Engineer: The target is an HPF/RaiA family ribosome-associated protein from Bacteroidota.

Target sequence: MKIQFNTDNNIKGSEKFREPLITMLSEELSRFSDKISRLEVFLTDETGKKNGQMDKRCVLEARIAGRQPVAVKSKADTIHKAVDVAVDKLKNSLTTKLDRRKNHVKKSES

Starting nanobody, numbered sequentially along the chain: QWQLVESGGGLVQAGGSLRLSCTASGRTSSDELVGWYRQTAGNEREWVAFIFDDGGTVYADSVKGRFTISRDNAKNTVYLQMNSLKPEDTAVYYCARLAVDEDTGPDELYWGQGTPVTVSS

A model of the two together, with the target as the first chain:
């Protein structure tokens, strides 16, 4: 699974900033790593800087061979929190789309 | 049900300009993420640009400085101004919308039918 970061001008994209996020994303999405060919990470900070408001935004787009991409968005007070929220949404969406648990059957089985 | 209608594609000389439009029919929410993708034959769709509901923008490196995405919420329309076009920009351009369902379902990408752009050398 390849992870690529795309950031706006308000966010510095140093490797020190990205490496903890890459590690967390790789761990959280490890169950889907054979399905996801590429994960695009979009990070922005809202224009008009605010005093600790929900101004960090994250979009995760998972590229799955032979299928439409799966994407989610989030916002939070910090980049790490925004990514945390987004990855939880993505895991839920991937479970549904890839029918790993047959969610339409409404039984809780593993 | 959302419908996305792209327009503005066509044939243009290298170095030329085109402006693509994407209009959502029906009622929309201004808090949705809207963007453009493009696709060449035999390849996956590639993202080109996104515009967030607060006006923030992100561009692919291959188009940065040449393309500008903008939004007119009163018309439910997102524009992609494409300047200094190159033959490599030849593709079908798709408007995409990420519909956020915070209450009941997963986020979904919705696509228009596509507008072809051909850049001749």
């Amino acid at each position: 699974m390849k992870i690529q970061f795309n950031t706006d001008n308000n966010i510095k994209g140093s490797e020190k900033f990205r490496e903890p996020l890459i590690t967390m994303l790789s761990e959280e999405l490890s169950r889907f790593s054979d399905k996801i060919s590429r994960l695009e990470v979009f990070l922005t900070d809202e224009t008009g800087k605010k005093n600790g408001q929900m101004d960090k935004r994250c979009v995760l787009e998972a590229r799955i061979a032979g299928r439409q991409p799966v994407a989610v968005k989030s916002k939070a007070d910090t980049i790490h929190k925004a990514v945390d929220v987004a990855v939880d949404k993505l895991k839920n969406s991937l479970t549904t789309k890839l029918d790993r648990r047959k969610n339409h059957v409404k039984k809780s089985e593993s | 049900q959302w419908q996305l209608v792209e327009s503005g594609g066509g044939l243009v000389q290298a170095g030329g300009s085109l402006r693509l439009s994407c209009t959502a029919s029906g009622r929309t929410s201004s808090d949705e993420l809207v963007g453009w993708y493009r696709q060449t034959a035999g390849n996956e769709r590639e993202w080109v640009a996104f515009i967030f509901d607060d006006g923030g923008t992100v561009y692919a490196d291959s188009v940065k400085g040449r393309f500008t995405i903008s939004r007119d919420n009163a018309k439910n329309t997102v524009y992609l101004q494409m300047n200094s076009l190159k033959p490599e920009d030849t593709a079908v351009y798709y408007c995409a919308r990420l519909a956020v369902d915070e209450d009941t379902g997963p986020d979904e990408l919705y696509w228009g039918q596509g507008t072809p752009v051909t850049v001749s050398s």

Analyst: All structures and outcomes here are computed, with nothing measured in a lab.

Engineer: In the first trial, would the binder hold the target more firmly with E32D?

Analyst: Yes, a firmer hold is predicted, and E32D becomes the current lead. This CDR1 mutation shortens the side chain and keeps its negative charge. Both versions only graze target K73, so the contacts don't explain the gain.

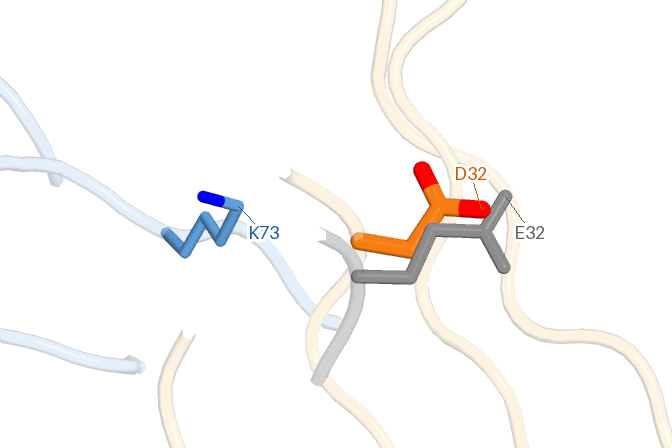
E32D near target K73, with the old side chain gray, the new one orange and target residues blue. Each close-up shows one of several predicted models, with close polar atoms joined by dashes; the discussion ignores those that don't recur across predictions.

Engineer: What does D53R do to the strength of the complex?

Analyst: It is predicted to weaken it greatly. In CDR2, D53 forms a salt bridge with target R57, while the arginine variant has no reliable placement. Reversing the charge probably turns attraction into repulsion.

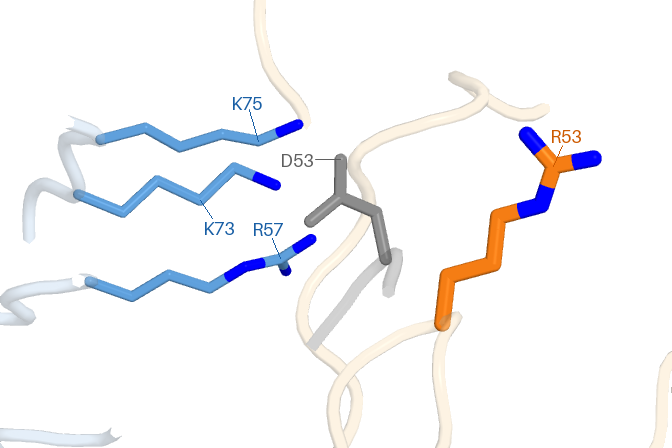
D53R with target R57, K73 and K75.

Engineer: I only have budget for variants that improve binding. Does F50M+L98I qualify?

Analyst: It doesn't; predicted binding goes down. CDR2 position 50 rests against target F42 either way. In CDR3, L98 lies against target A71, V72 and K73, but isoleucine reaches only A71, and binder D107 loses its hydrogen bond to the target K73 backbone. Isoleucine's earlier branching may fit this strand poorly, though neither mutation is tested alone.

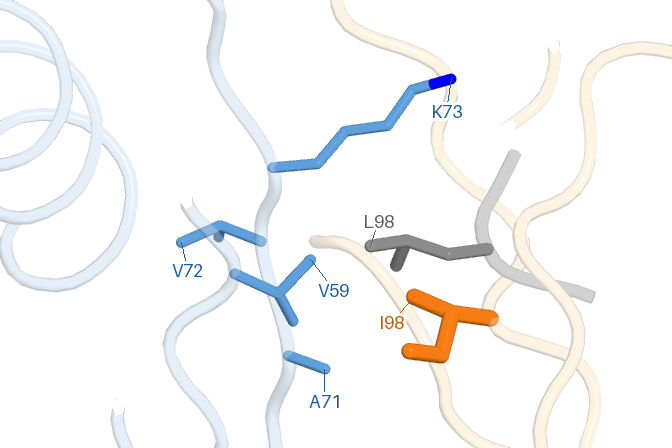
L98I with target V59, A71, V72 and K73.

Engineer: What happens to binding in the F52M variant?

Analyst: It likely drops sharply. The ring of CDR2's F52 covers target T44, R57 and V59, and with methionine no dependable complex emerges. A flexible chain may be a poor substitute for a flat ring on these strands.

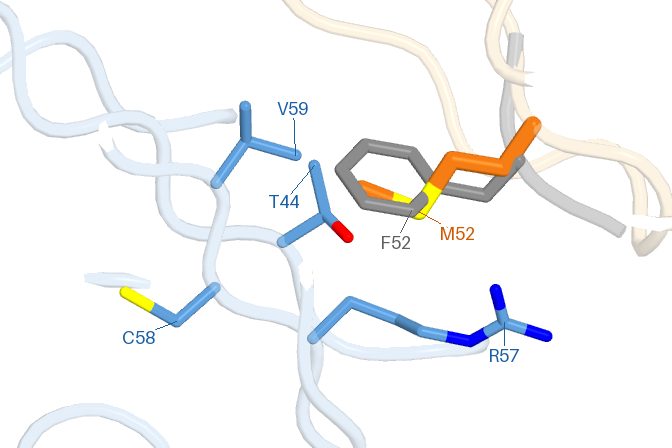
F52M with target T44, R57, C58 and V59.

Engineer: Is it correct to say that D107S outperforms the current lead?

Analyst: No, predicted performance is on par, so D107 stays. This CDR3 aspartate touches target V72, hydrogen-bonds to the K73 backbone and pairs with K89. Serine instead makes a backbone-to-backbone hydrogen bond with target A71. Binder D53 loses its salt bridge, but new ones to target R38, K75 and K97 may compensate.

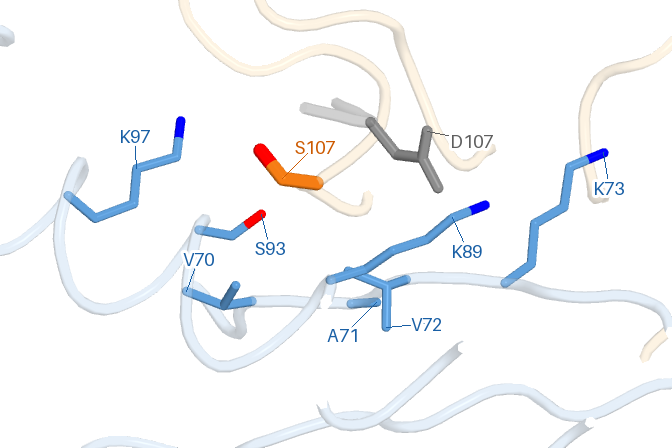
D107S with target A71, V72, K73 and K89.

Engineer: Would the binder hold on more firmly with D54N?

Analyst: Yes, according to the prediction, and D54N joins E32D in the current lead. The CDR2 aspartate pairs with target R57 but sits close to the negative E46. Asparagine gives up that salt bridge, still touches both residues, and hydrogen-bonds to target T44 and the D55 backbone. A neutral amide plausibly suits this spot by removing repulsion and supplying a hydrogen-bond donor.

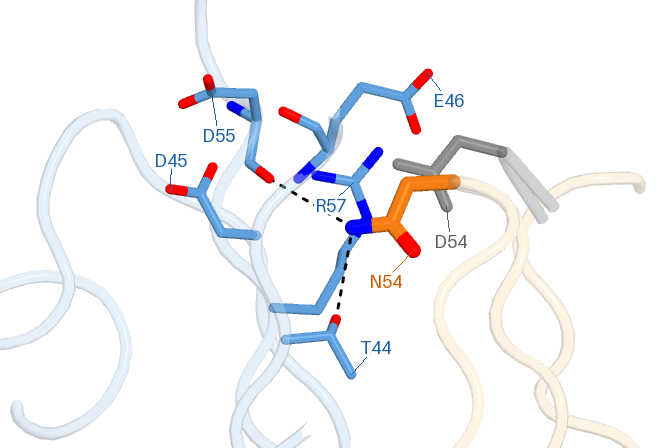
D54N with target T44, E46, D55 and R57.

Engineer: What does G56R+V100T do to the strength of the complex?

Analyst: It weakens the modelled complex severely, leaving no trustworthy pose. In the current lead, CDR2's G56 skims target D8 and T44, and CDR3's V100 leans on target K73. Arginine may crowd the interface, or polar threonine may spoil the packing; their effects can't be separated here.

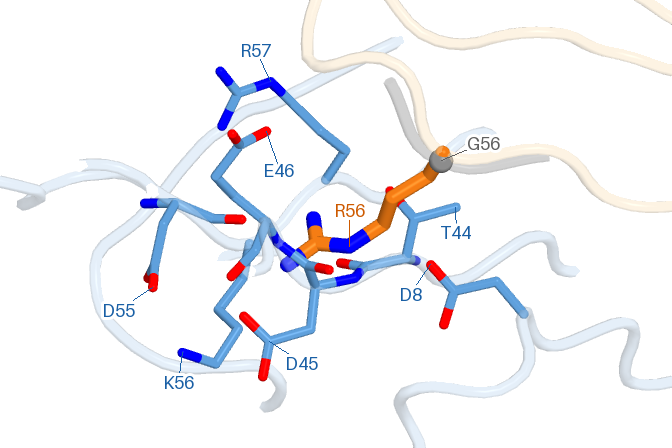
G56R laid onto the earlier design's pose, with target D8, T44, E46 and R57.

Engineer: Does L98R+V100I earn a place in my budget?

Analyst: It doesn't; expected binding falls. Both mutations are in CDR3. R98 trades leucine's packing against target A71, V72 and K73 for a salt bridge with E61. I100 keeps contact with target K73, adding a backbone hydrogen bond to it and contact with V72. Elsewhere, binder D31 loses its salt bridge to target K75. The lost contacts may outweigh the new ones, but neither mutation can be singled out.

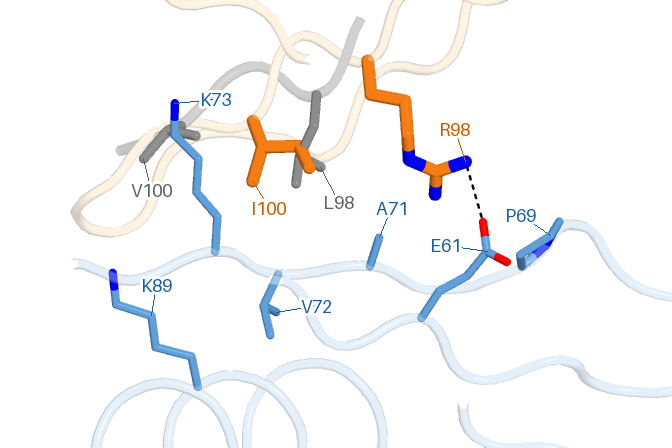
L98R+V100I with target E61, A71, V72 and K73.

Engineer: What happens to binding with D53W?

Analyst: It likely falls steeply. Binder D53 now forms salt bridges with both target R57 and K73, and the tryptophan variant can't be placed with confidence. A bulky neutral ring cannot make either bridge, which probably explains the loss.

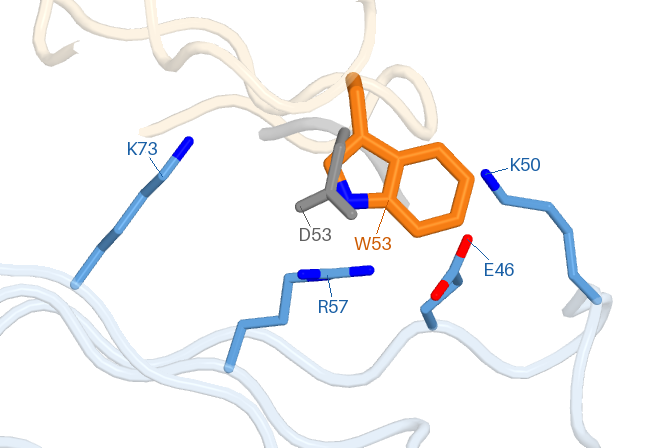
D53W with target E46, K50, R57 and K73.

Engineer: Is it fair to say that V58Y outperforms the current lead?

Analyst: No, it is predicted to underperform badly. CDR2's V58 nestles against target T7 and D8, whereas tyrosine yields no convincing bound arrangement. The space may be too tight for an aromatic ring.

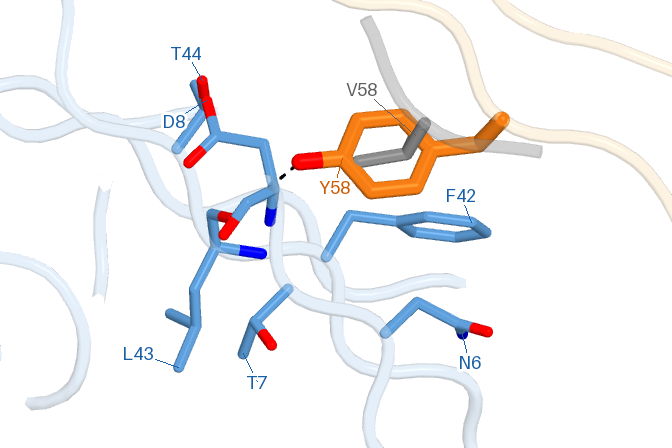
V58Y with target T7, D8, F42 and T44.

Engineer: Would F52E give a firmer hold?

Analyst: No, the predicted hold is weaker. Glutamate forms salt bridges with target R57 and K73 but gives up the ring's contacts with T44 and V59. Those bridges may be why it fares less badly than methionine, though neither matches phenylalanine.

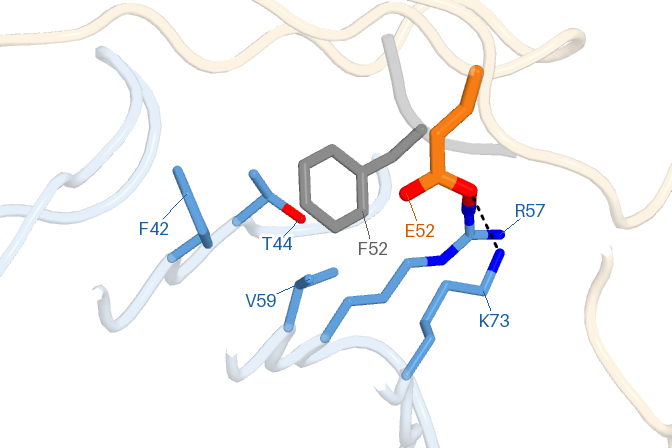
F52E with target T44, R57, V59 and K73.

Engineer: What does L109F do to the strength of the complex?

Analyst: Nothing notable in the prediction, so L109 stays. This CDR3 leucine only brushes target P69 in the current lead, while phenylalanine settles against P69 and A71. The added contact brings no evident benefit.

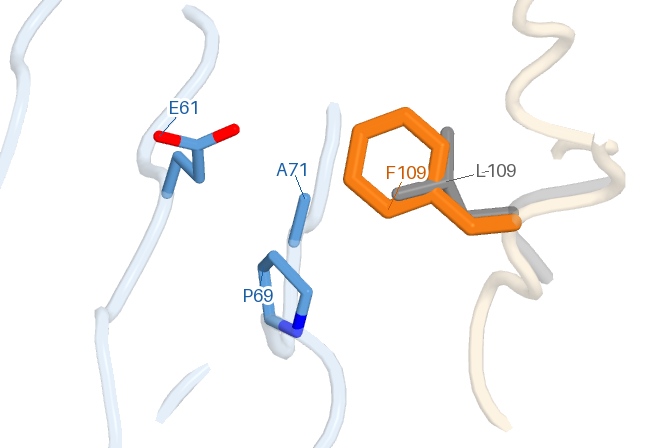
L109F with target E61, P69 and A71.

Engineer: Does D53L qualify for the budget?

Analyst: It doesn't; computed binding drops a long way, with no reliable pose. Leucine branches like aspartate but has no charge to pair with target R57 and K73. Together with the arginine and tryptophan trials, this suggests that binder position 53 needs its negative charge.

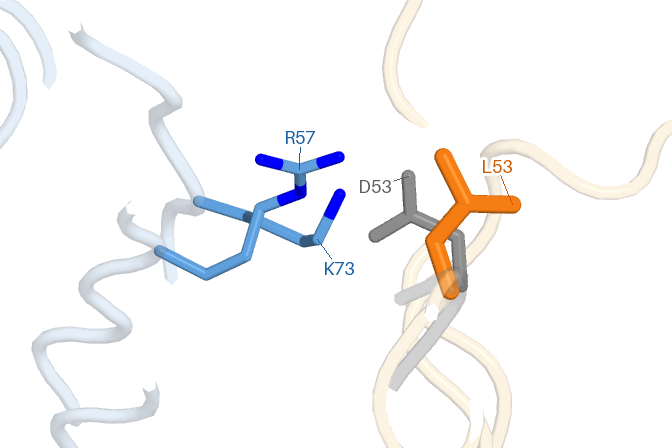
D53L laid onto the earlier design's pose, with target R57 and K73.

Engineer: What happens to binding in the L33P variant?

Analyst: It likely goes up, and L33P enters the current lead. In CDR1, proline keeps leucine's contact with target V59 and adds K73. That lysine gains a salt bridge with binder D32 and a backbone hydrogen bond with binder L98, while losing links to binder D31, D53 and V100. Proline restricts the backbone and may steady a useful loop shape.

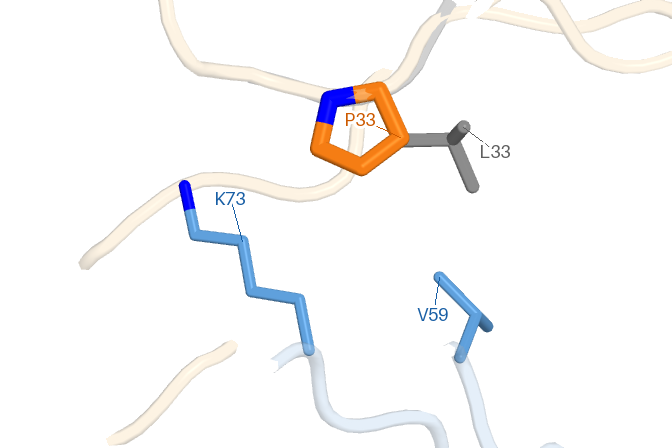
L33P with target V59 and K73.

Engineer: Is it correct that P106L+E108Q outperforms the current lead?

Analyst: Yes, it is predicted to, and both CDR3 mutations are carried forward. P106 has no consistent contact, whereas leucine rests on T96 in a target helix. E108 pairs with target K97, while glutamine only grazes A71 and K97. The new hydrophobic contact may outweigh the lost salt bridge, but the credit belongs to the pair.

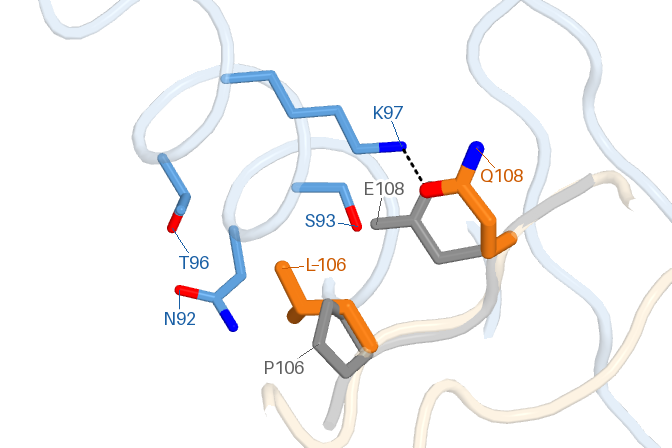
P106L+E108Q with target N92, S93, T96 and K97.

Engineer: Would the binder grip more firmly with T57L?

Analyst: No, it is expected to grip about as firmly as before, so T57 stays. Either side chain at this CDR2 position scarcely reaches target D8 and T44, which may be why the swap matters little.

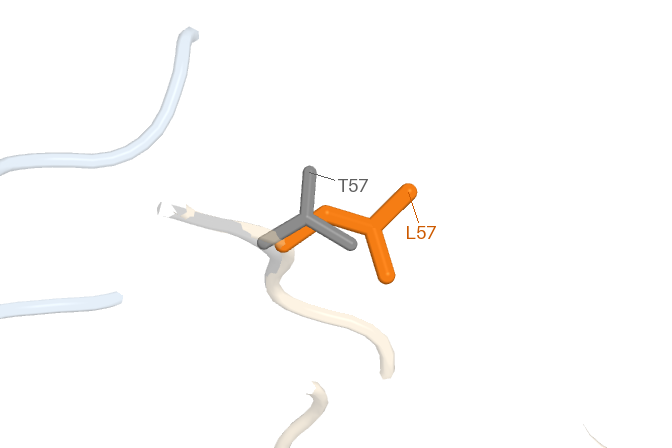
T57L, with no target residue close enough to be drawn.

Engineer: What does G56L do to the strength of the complex?

Analyst: It weakens the predicted complex. Glycine lightly touches target D8 and T44; leucine presses against both, plus D45 and E46. Binder N54 also loses its hydrogen bond to the target D55 backbone. A bulky side chain may distort this part of CDR2, which would also fit the trial containing G56R.

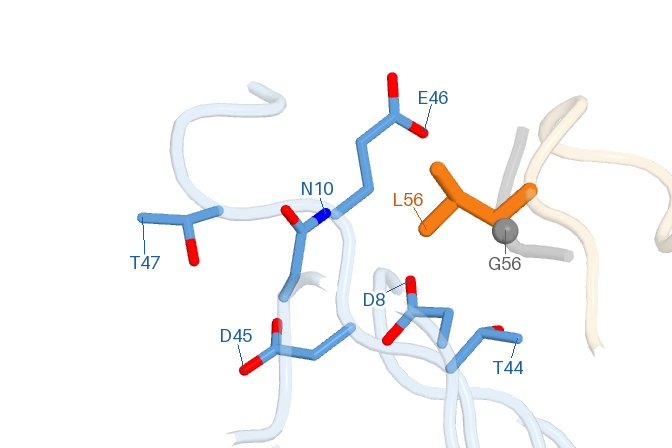
G56L with target D8, T44, D45 and E46.

Engineer: Which design ranks best overall?

Analyst: The one carrying E32D+L33P+D54N+P106L+E108Q. Its predicted binding ranks far above the start's, and its interface is modelled with confidence.

Final sequence: QWQLVESGGGLVQAGGSLRLSCTASGRTSSDDPVGWYRQTAGNEREWVAFIFDNGGTVYADSVKGRFTISRDNAKNTVYLQMNSLKPEDTAVYYCARLAVDEDTGLDQLYWGQGTPVTVSS

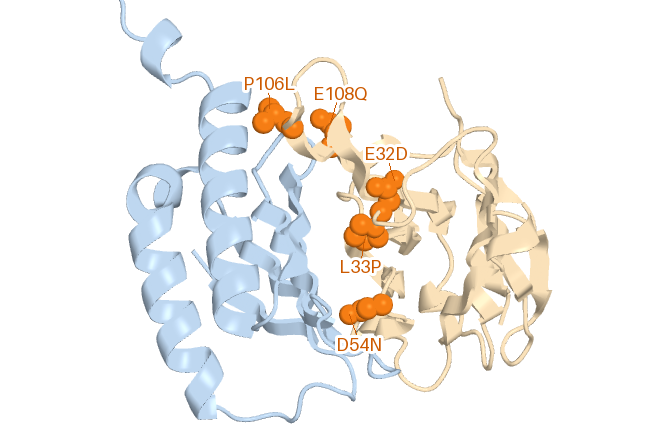
The whole final complex, with the target pale blue, the binder pale orange and side chains that differ from the start as orange spheres.

Engineer: So what does this target want from a binder?

Analyst: The predictions favor hydrophobic packing across its strands: binder W47 and F50 on target F42, an aromatic ring at binder 52 over target T44, R57 and V59, and binder L98 along target A71 to K73. They also favor proline at binder 33, compact valine at 58, and L106 together with Q108 beside the target helix.

Around that packing, they favor matched polar groups. Binder aspartates 31, 32, 53 and 107 pair with target K75, K73, R57 and K89 respectively, although 107 tolerates serine. Framework Y37 hydrogen-bonds to target E61, and neutral asparagine is preferred at binder 54, beside target E46.

They disfavor removing the binder's charge at 53, replacing its ring at 52, or adding bulk at 56 or 58. Replacing L98 also looks risky, though that evidence comes only from paired mutations.